# Edits to a minibinder against a PadR-family protein

The binder covered a surface of the target where helices, strands and loops came together, presenting aliphatic and aromatic side chains alongside charged ones. The target was a transcription regulator PadR N-terminal domain-containing protein from unclassified Candidatus Rokubacteria, and the binder was a helical minibinder of 74 residues. All structures and binding effects were predicted, not measured, and may be mistaken.

Target sequence: MKVPRLSETEILIASAISGKELYGLQIVDEVLALTRGKRRISLGGLYTTLHRMESKKLVTSRWGETVDDRQGARRRYYKIAGLGARALSETELVLGPALRLAHGMAGGR

Starting binder sequence: SEIKELTKALNKQERLFKKTNDNEKIEKYRKRVEKIIERLKELQAEPPSAAGRYALDFAFDLAELMIKRMKENQ

The two are predicted to dock like this:
Amino acid sequence: MKVPRLSETEILIASAISGKELYGLQIVDEVLALTRGKRRISLGGLYTTLHRMESKKLVTSRWGETVDDRQGARRRYYKIAGLGARALSETELVLGPALRLAHGMAGGR
Amino acid sequence: SEIKELTKALNKQERLFKKTNDNEKIEKYRKRVEKIIERLKELQAEPPSAAGRYALDFAFDLAELMIKRMKENQ
């Protein structure tokens, strides 16, 4: 099956949850951290994109354990699926060389 | 839907919170948000529609961020 092309927001989310299992607010914080403060995903954008990614089987999710600070409510945790990991790798293979060539080894100007 | 109505109520409390530095008002708004969280927990225990799950998660996160900001301003 062909690997789907990722949007910018999908790339950021997939990167944030690579090798991890995070709930929504953690994903927002991780994207902000990995972009060194330059990108903050809105909560609406986050859940719209997560819904789309799960529908495309790029991520999976599960309910977490109940936590006392939410009086028994559960958090939904997201992790990258195999297809999502392949899609992220394909993005690096296609775009990485172009970005390095255009801006050199030290990054963009 | 009830999740949509609760989200509207959360947005209203956020607008009210942003308009004030009065700690008694902030605590009143925080208590209203906490009550909305309790209702969201009841909805989480029911089987939501597939579309409702994402709306529920959004409402929970919005409410938690609001609680955090309200506490940081006190």
């Amino acid at each position: 099956m062909k690997v789907p092309r990722l949007s910018e927001t999908e790339i950021l989310i997939a990167s944030a949850i690579s090798g991890k299992e995070l709930y929504g607010l953690q994903i927002v914080d991780e994207v902000l951290a990995l972009t060194r403060g330059k990108r903050r995903i809105s909560l609406g954008g986050l859940y719209t994109t997560l819904h789309r990614m799960e529908s495309k089987k790029l991520v999976t999710s599960r309910w977490g354990e109940t936590v006392d600070d939410r009086q028994g409510a559960r958090r939904r945790y997201y992790k990258i699926a195999g297809l999502g990991a392949r899609a992220l790798s394909e993005t690096e293979l296609v775009l990485g060389p172009a970005l390095r060539l255009a801006h050199g080894m030290a990054g963009g100007r | 839907s009830e999740i949509k109505e609760l989200t509207k109520a959360l947005n209203k409390q956020e607008r009210l919170f942003k308009k004030t530095n009065d700690n008694e008002k902030i605590e009143k708004y925080r208590k209203r948000v906490e009550k909305i969280i309790e209702r969201l927990k009841e909805l989480q225990a029911e089987p939501p529609s597939a579309a409702g799950r994402y709306a529920l998660d959004f409402a929970f996160d919005l409410a938690e961020l609001m609680i955090k900001r309200m506490k940081e301003n006190q």

Each variant was made from the running best, initially the starting binder, and compared with it. All edits were to the binder.

## Variant 1

The predicted effect on affinity of A to K at position 45 with R to E at position 53 was detrimental. Loop position 45 had no persistent target contact in either form. In helix 3, R53 had formed a salt bridge with target E54 and rested against target W63 and R76, despite sharing the latter's charge. E53 stayed against W63 and paired with R76 instead. The new pairing may have been a poor substitute, although the edits were not separated. Neither was kept.

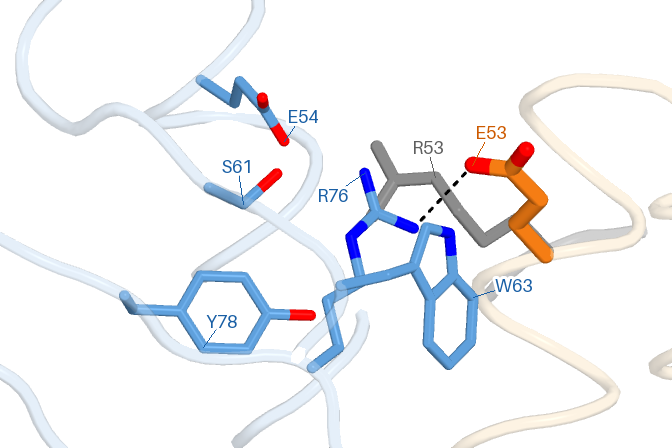
R to E at position 53, with the old side chain in gray, the new one in orange and target E54, W63 and R76 in blue. These views use one predicted model apiece and draw its polar contacts as dashes; the text goes by what most predictions agree on, which may be fewer bonds.

## Variant 2

Q to L at position 44 and D to M at position 61 were assessed together, and the computed verdict was a large loss. Loop residue Q44 had touched target W63, A73 and R74, hydrogen-bonding to the R74 backbone. In helix 3, D61 had met target L25, L43 and Y47, hydrogen-bonding to the tyrosine. Both edits removed polar groups, but the variant could not be placed reliably on the target, so its contacts were unknown. It was discarded.

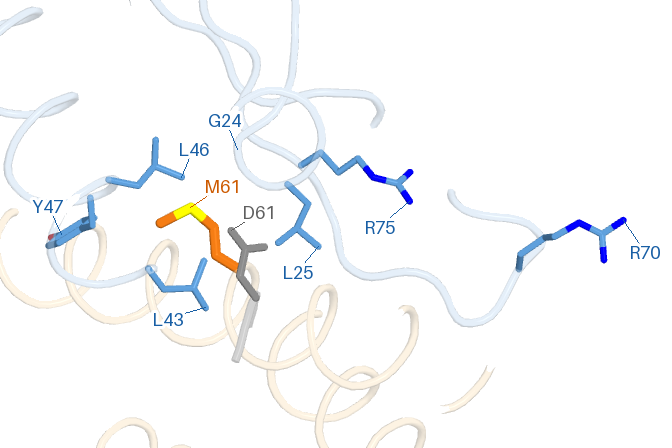
D to M at position 61, with target L25, L43, Y47 and R70.

## Variant 3

Y to K at position 54 was predicted to impair binding severely. Y54, in helix 3, had lain against target L50 and H51 and hydrogen-bonded to target E54. Lysine retained only H51, while binder K41 gained contact with target G72. A flexible, charged chain probably could not replace the broad ring and its hydroxyl. The tyrosine stayed.

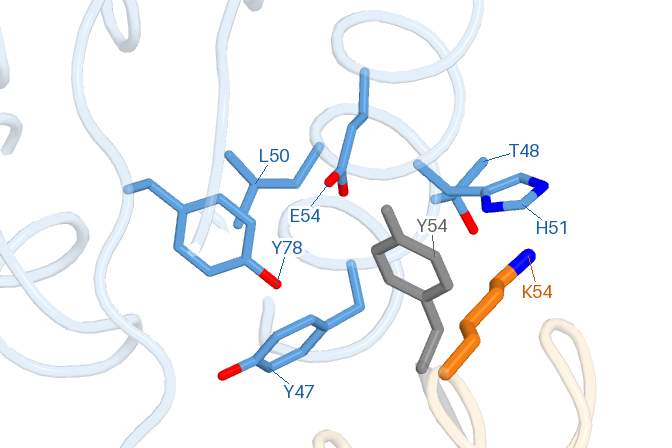
Y to K at position 54, with target L50, H51 and E54.

## Variant 4

For D to R at position 61, modelled binding to the target was far lower. No dependable arrangement of the complex emerged to compare with the aspartate's contacts at target L25, L43 and Y47. Arginine added length and reversed the charge near target R70 and R75, so crowding or repulsion was plausible. The edit was rejected.

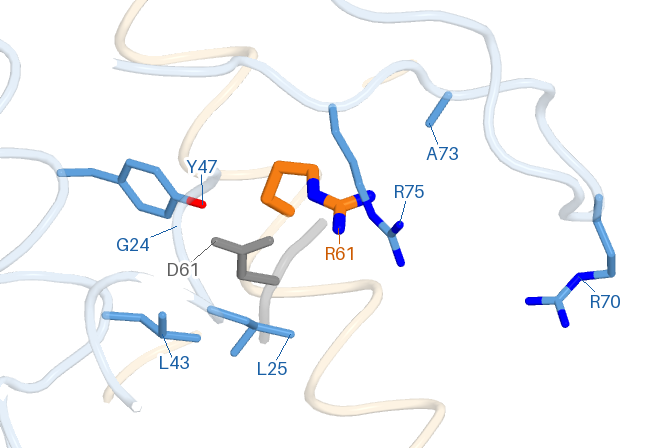
D to R at position 61, with target Y47, R70 and R75.

## Variant 5

D to L at position 57 was expected to make the binder tighter than the running best. In helix 3, D57 had touched only target Y47, whereas L57 also reached target W63 and R76. Binder K41 lost its close contact with target Q71. Leucine probably suited the aromatic rings and the aliphatic stem of the arginine, and avoided the cost of shielding a carboxylate from water. This variant became the running best.

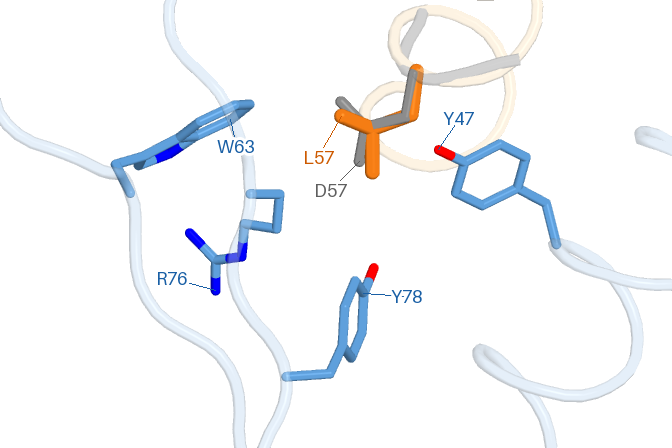
D to L at position 57, with target Y47, W63 and R76.

## Variant 6

In the model, E to K at position 42 appeared to leave the binder no better or worse at binding the target. Neither side chain at this helix 2 position engaged the target consistently, which may explain why reversing the charge mattered so little. The edit was not carried forward.

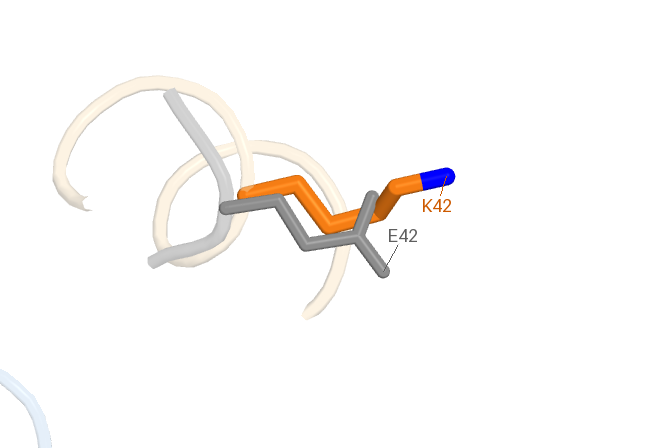
E to K at position 42, with no target residue near enough to be drawn.

## Variant 7

The computed effect on affinity of N to P at position 23 with F to A at position 58 was detrimental. Position 23, in helix 2, had no lasting target contact before or after. In helix 3, F58 had covered target L43 and G44, while A58 touched only target Y47. Removing the ring may have cost nonpolar contact, but proline can also disturb a helix, and this pair did not distinguish the two. Both edits were dropped.

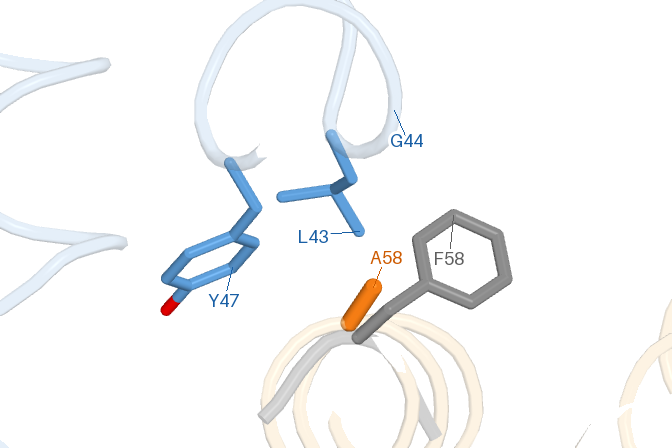
F to A at position 58, with target L43, G44 and Y47.

## Variant 8

Y to I at position 54 and L to I at position 57 were evaluated, and the predicted verdict was a large loss. Binder Y54 leaned on target Y47 in the running best, whereas I54 met target H51. I57 preserved the leucine's contacts with target Y47, W63 and R76. Binder K41 and E64 picked up target Q71 and L25, respectively. The missing ring may have mattered, as may the lower helix propensity of β-branched isoleucine relative to leucine. The running best stood.

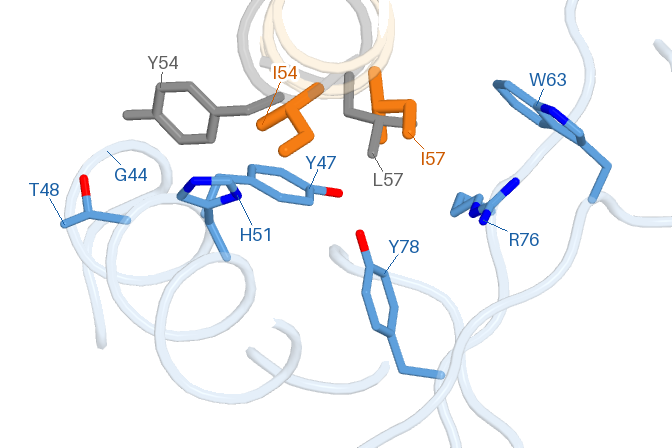
Y to I at position 54 and L to I at position 57, with target Y47, H51, W63 and R76.

## Variant 9

Y to H at position 54 with L to G at position 65 was predicted to impair binding. H54 kept target Y47, added target L50 and H51, and hydrogen-bonded to target H51 and Y78. Binder K41 also reached target Q71. Further along helix 3, G65 gave up the leucine's contacts with target L25 and L43. That loss, or glycine's flexibility, may have outweighed the histidine's new contacts, though neither edit was tested alone. Neither was retained.

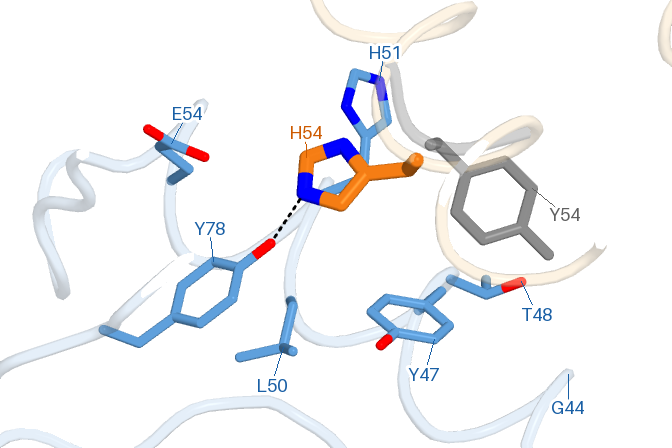
Y to H at position 54, with target Y47, L50, H51 and Y78.

## Variant 10

For K to R at position 41 with L to M at position 65, computed binding was lower. In helix 2, K41 had touched target A73, whereas R41 lay against target Q71 and G72 and hydrogen-bonded to the Q71 backbone. M65 met target L25 and L43, just as leucine had. The contacts did not explain the decline, and the variant was set aside.

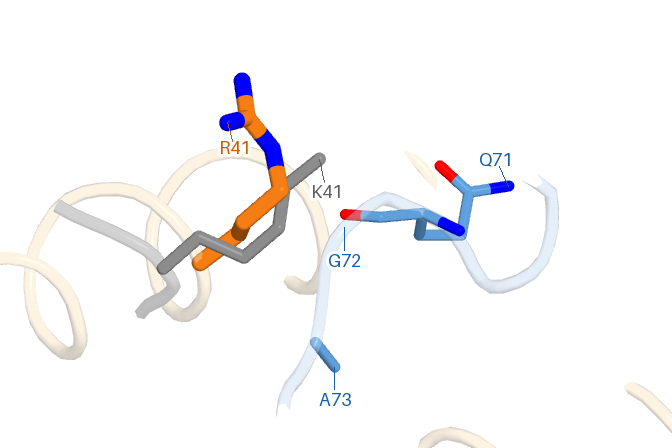
K to R at position 41, with target Q71, G72 and A73.

## Variant 11

F to A at position 58, on its own, was expected to make the binder looser than the running best. Alanine again exchanged target L43 and G44 for target Y47, and binder Q44 no longer rested against target R74. The edit was thus unfavorable even without the proline of variant 7. Glycine leaves backbone exposed for a flat ring to cover, which may explain the preference for phenylalanine opposite G44. F58 was retained.

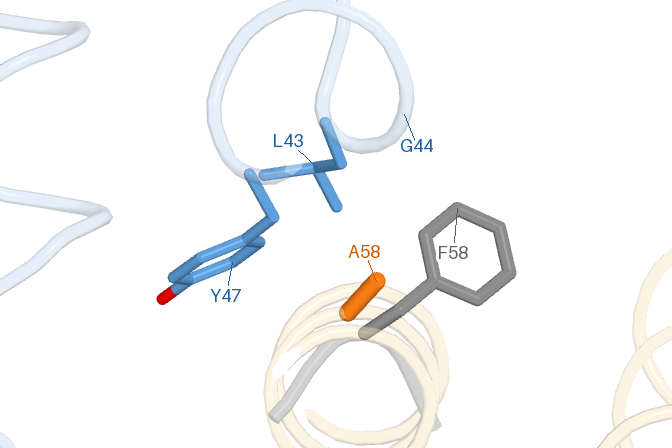
F to A at position 58, shown beside target L43, G44 and Y47.

## Variant 12

In the model, F to D at position 58 appeared to leave the binder much worse at binding the target. Like alanine, aspartate touched target Y47 and lost target L43 and G44. The larger penalty suggested that placing a charge beside this nonpolar patch added to the cost of removing the ring. The edit was discarded.

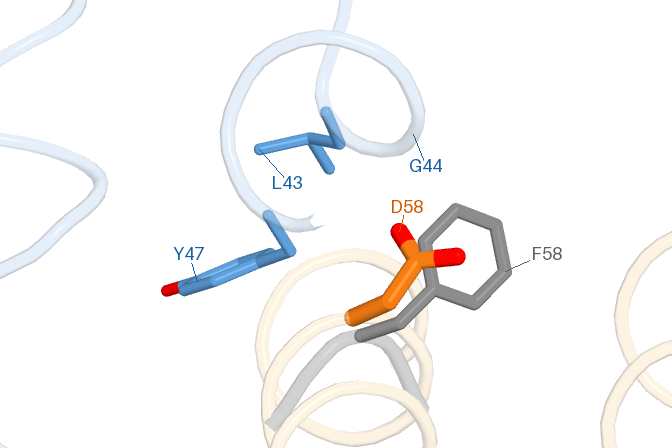
F to D at position 58, with target L43, G44 and Y47.

## Variant 13

The predicted effect on affinity of R to N at position 53 was detrimental. In the running best, R53 formed a salt bridge with target E54, hydrogen-bonded to target S61 and lay along target W63 and R76. The short, neutral asparagine sustained none of these contacts. Arginine's reach and charge therefore seemed to outweigh any repulsion from R76, and it was kept.

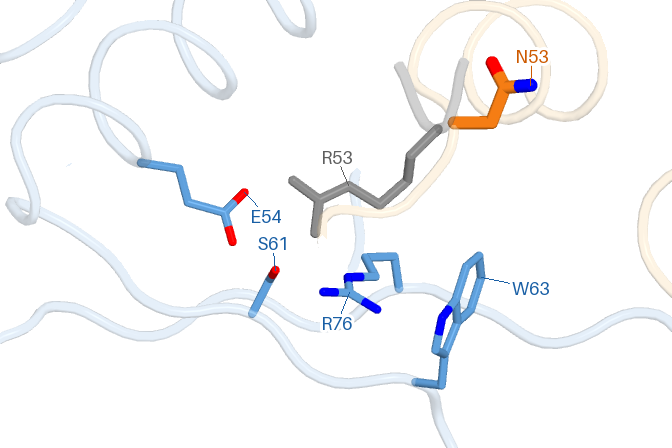
R to N at position 53, with target E54, S61, W63 and R76.

## Variant 14

R to D at position 53 and L to Y at position 57 were assessed, and the modelled verdict was a large loss. D53 lost the arginine's contacts with target E54, S61, W63 and R76. Y57 met target Y47, W63 and R76, as leucine had. The lost arginine probably contributed, while the new negative charge or the bulkier ring could have deepened the penalty. Neither edit was adopted.

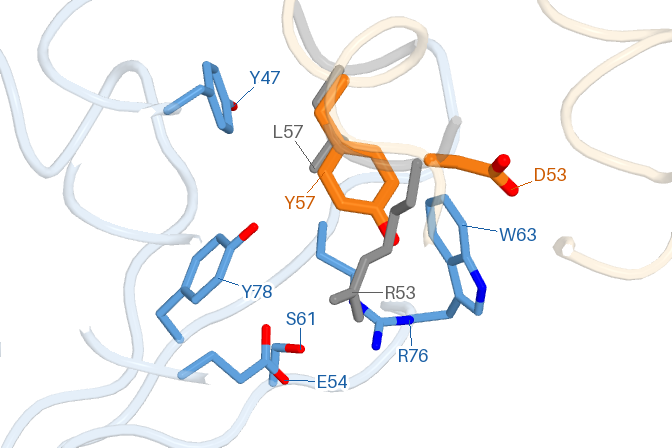
R to D at position 53 and L to Y at position 57, with target Y47, E54, W63 and R76.

## Variant 15

L to N at position 57 with F to G at position 58 was predicted to impair binding greatly. The original pair had spanned target L43, G44, Y47, W63 and R76. The variant's placement was too uncertain to assign contacts. Removing adjacent hydrophobic side chains may have stripped the center of the interface, and both replacements tend to destabilize helices. The running best was unchanged.

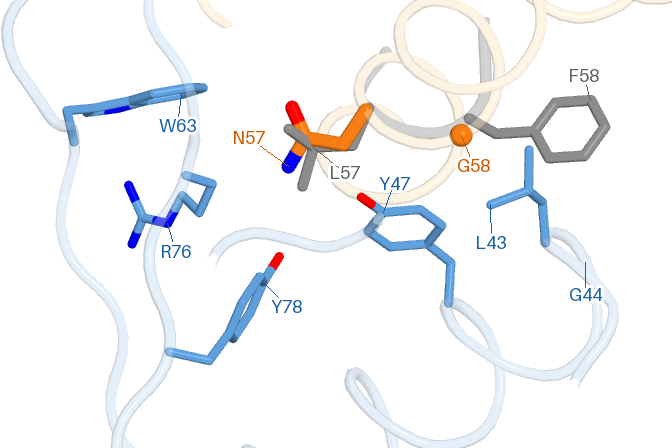
L to N at position 57 and F to G at position 58, with target L43, G44, Y47 and W63.

## Variant 16

For R to E at position 53 with Y to I at position 54, predicted binding was far lower. E53 touched and hydrogen-bonded to target W63 but lacked the arginine's links to target E54, S61 and R76. I54 met target H51 in place of target Y47. Both edits had appeared in unfavorable pairs before, but neither was isolated, so their shares remained unresolved. Both were dropped.

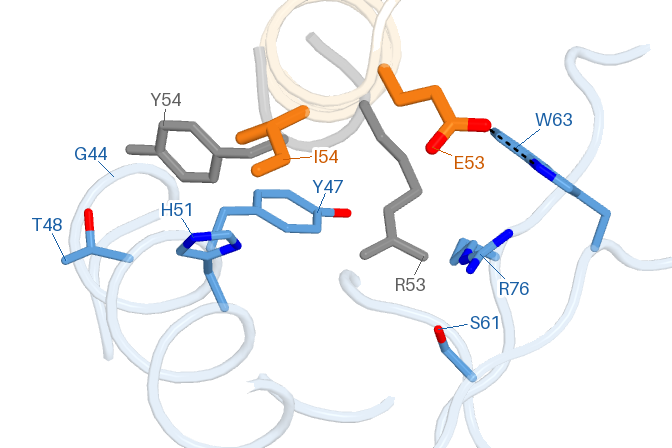
R to E at position 53 and Y to I at position 54, with target Y47, H51, W63 and R76.

## Variant 17

F to L at position 60 was expected to make the binder tighter than the running best. Both side chains at this helix 3 position touched target A73, so the local contacts did not explain the gain. Elsewhere, binder E34 and I37 came against target Q71, with E34 also forming a backbone hydrogen bond. The smaller side chain may have let that target loop settle differently against the binder. This variant became the running best.

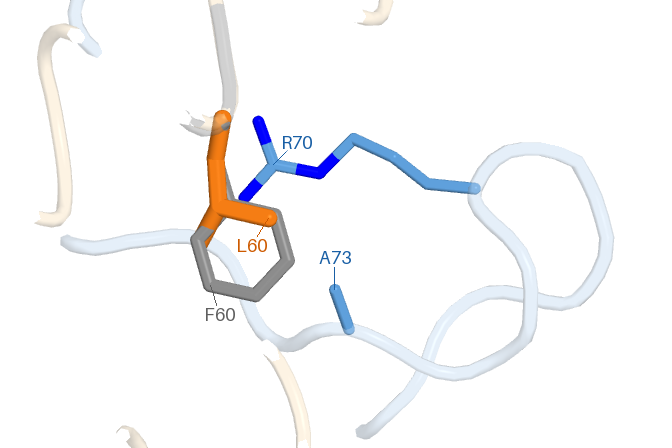
F to L at position 60, with target R70 and A73.

## Variant 18

In the model, K to A at position 41 with G to R at position 52 appeared to leave the binder better at binding the target. K41 had hydrogen-bonded to the target Q71 backbone and touched target G72 and A73. A41 had no persistent target contact, nor did either residue at position 52 in helix 3. Binder E34 and I37 released Q71, while binder E14 in helix 1 met target S42 and L43, hydrogen-bonding to the L43 backbone. A shift in seating or a firmer helix without glycine could have been responsible, but neither edit could be credited alone. Both were kept.

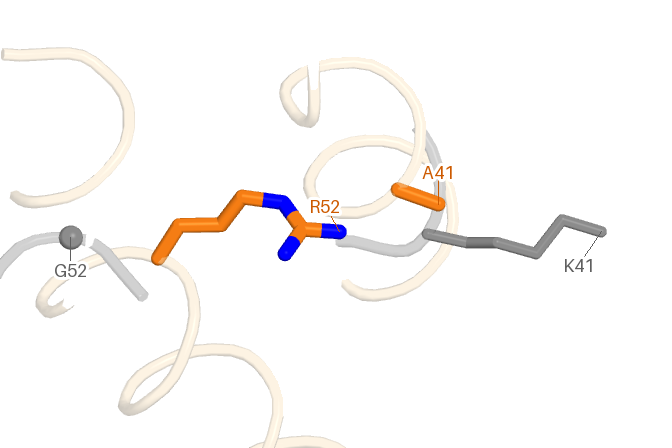
K to A at position 41 and G to R at position 52, with the old binder overlaid on the new pose and no target residue near enough to be drawn.

## Final design and the target's preferences

Variant 18 was the overall best, with a confidently modelled interface and far better predicted binding than the start. It carried K to A at position 41, G to R at position 52, D to L at position 57 and F to L at position 60.

Final binder sequence: SEIKELTKALNKQERLFKKTNDNEKIEKYRKRVEKIIERLAELQAEPPSAARRYALLFALDLAELMIKRMKENQ

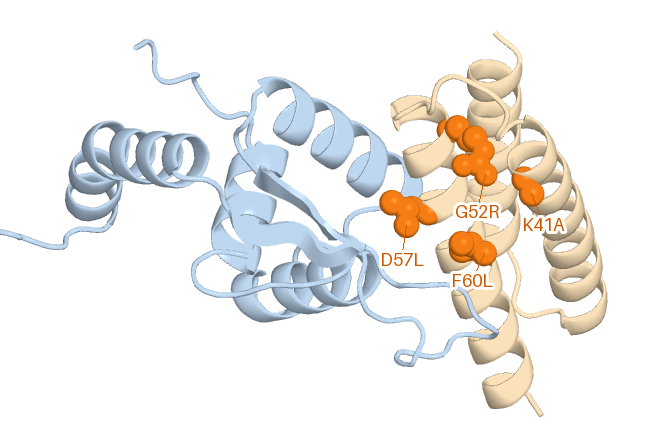
The whole final complex, with the target in pale blue, the binder in pale orange and side chains that differ from the start as orange spheres.

The predictions favored an interface carried by binder helix 3, with a hydrophobic center: leucine at position 57 against target Y47, W63 and R76, and phenylalanine at 58 over target L43, G44 and Y47. At one end, they favored a long, positive arginine at 53 to pair with target E54, and tyrosine at 54 to lie among target Y47, L50, H51 and Y78. At the other, the final design kept acidic side chains, with binder D61 engaging target Y47 and R70, and the unedited binder E64 pairing with target R70 and R75. Binder L62 and L65 added nonpolar contact around target L43. Leucine was preferred to phenylalanine at 60, and alanine at 41 with arginine at 52 helped as a pair, apparently indirectly.

The predictions argued against small or charged replacements at 58, lysine at 54, asparagine at 53 and arginine at 61. On the weaker evidence of paired edits, they also disfavored acidic residues at 53, isoleucine at 54 and glycine along the binding face of helix 3.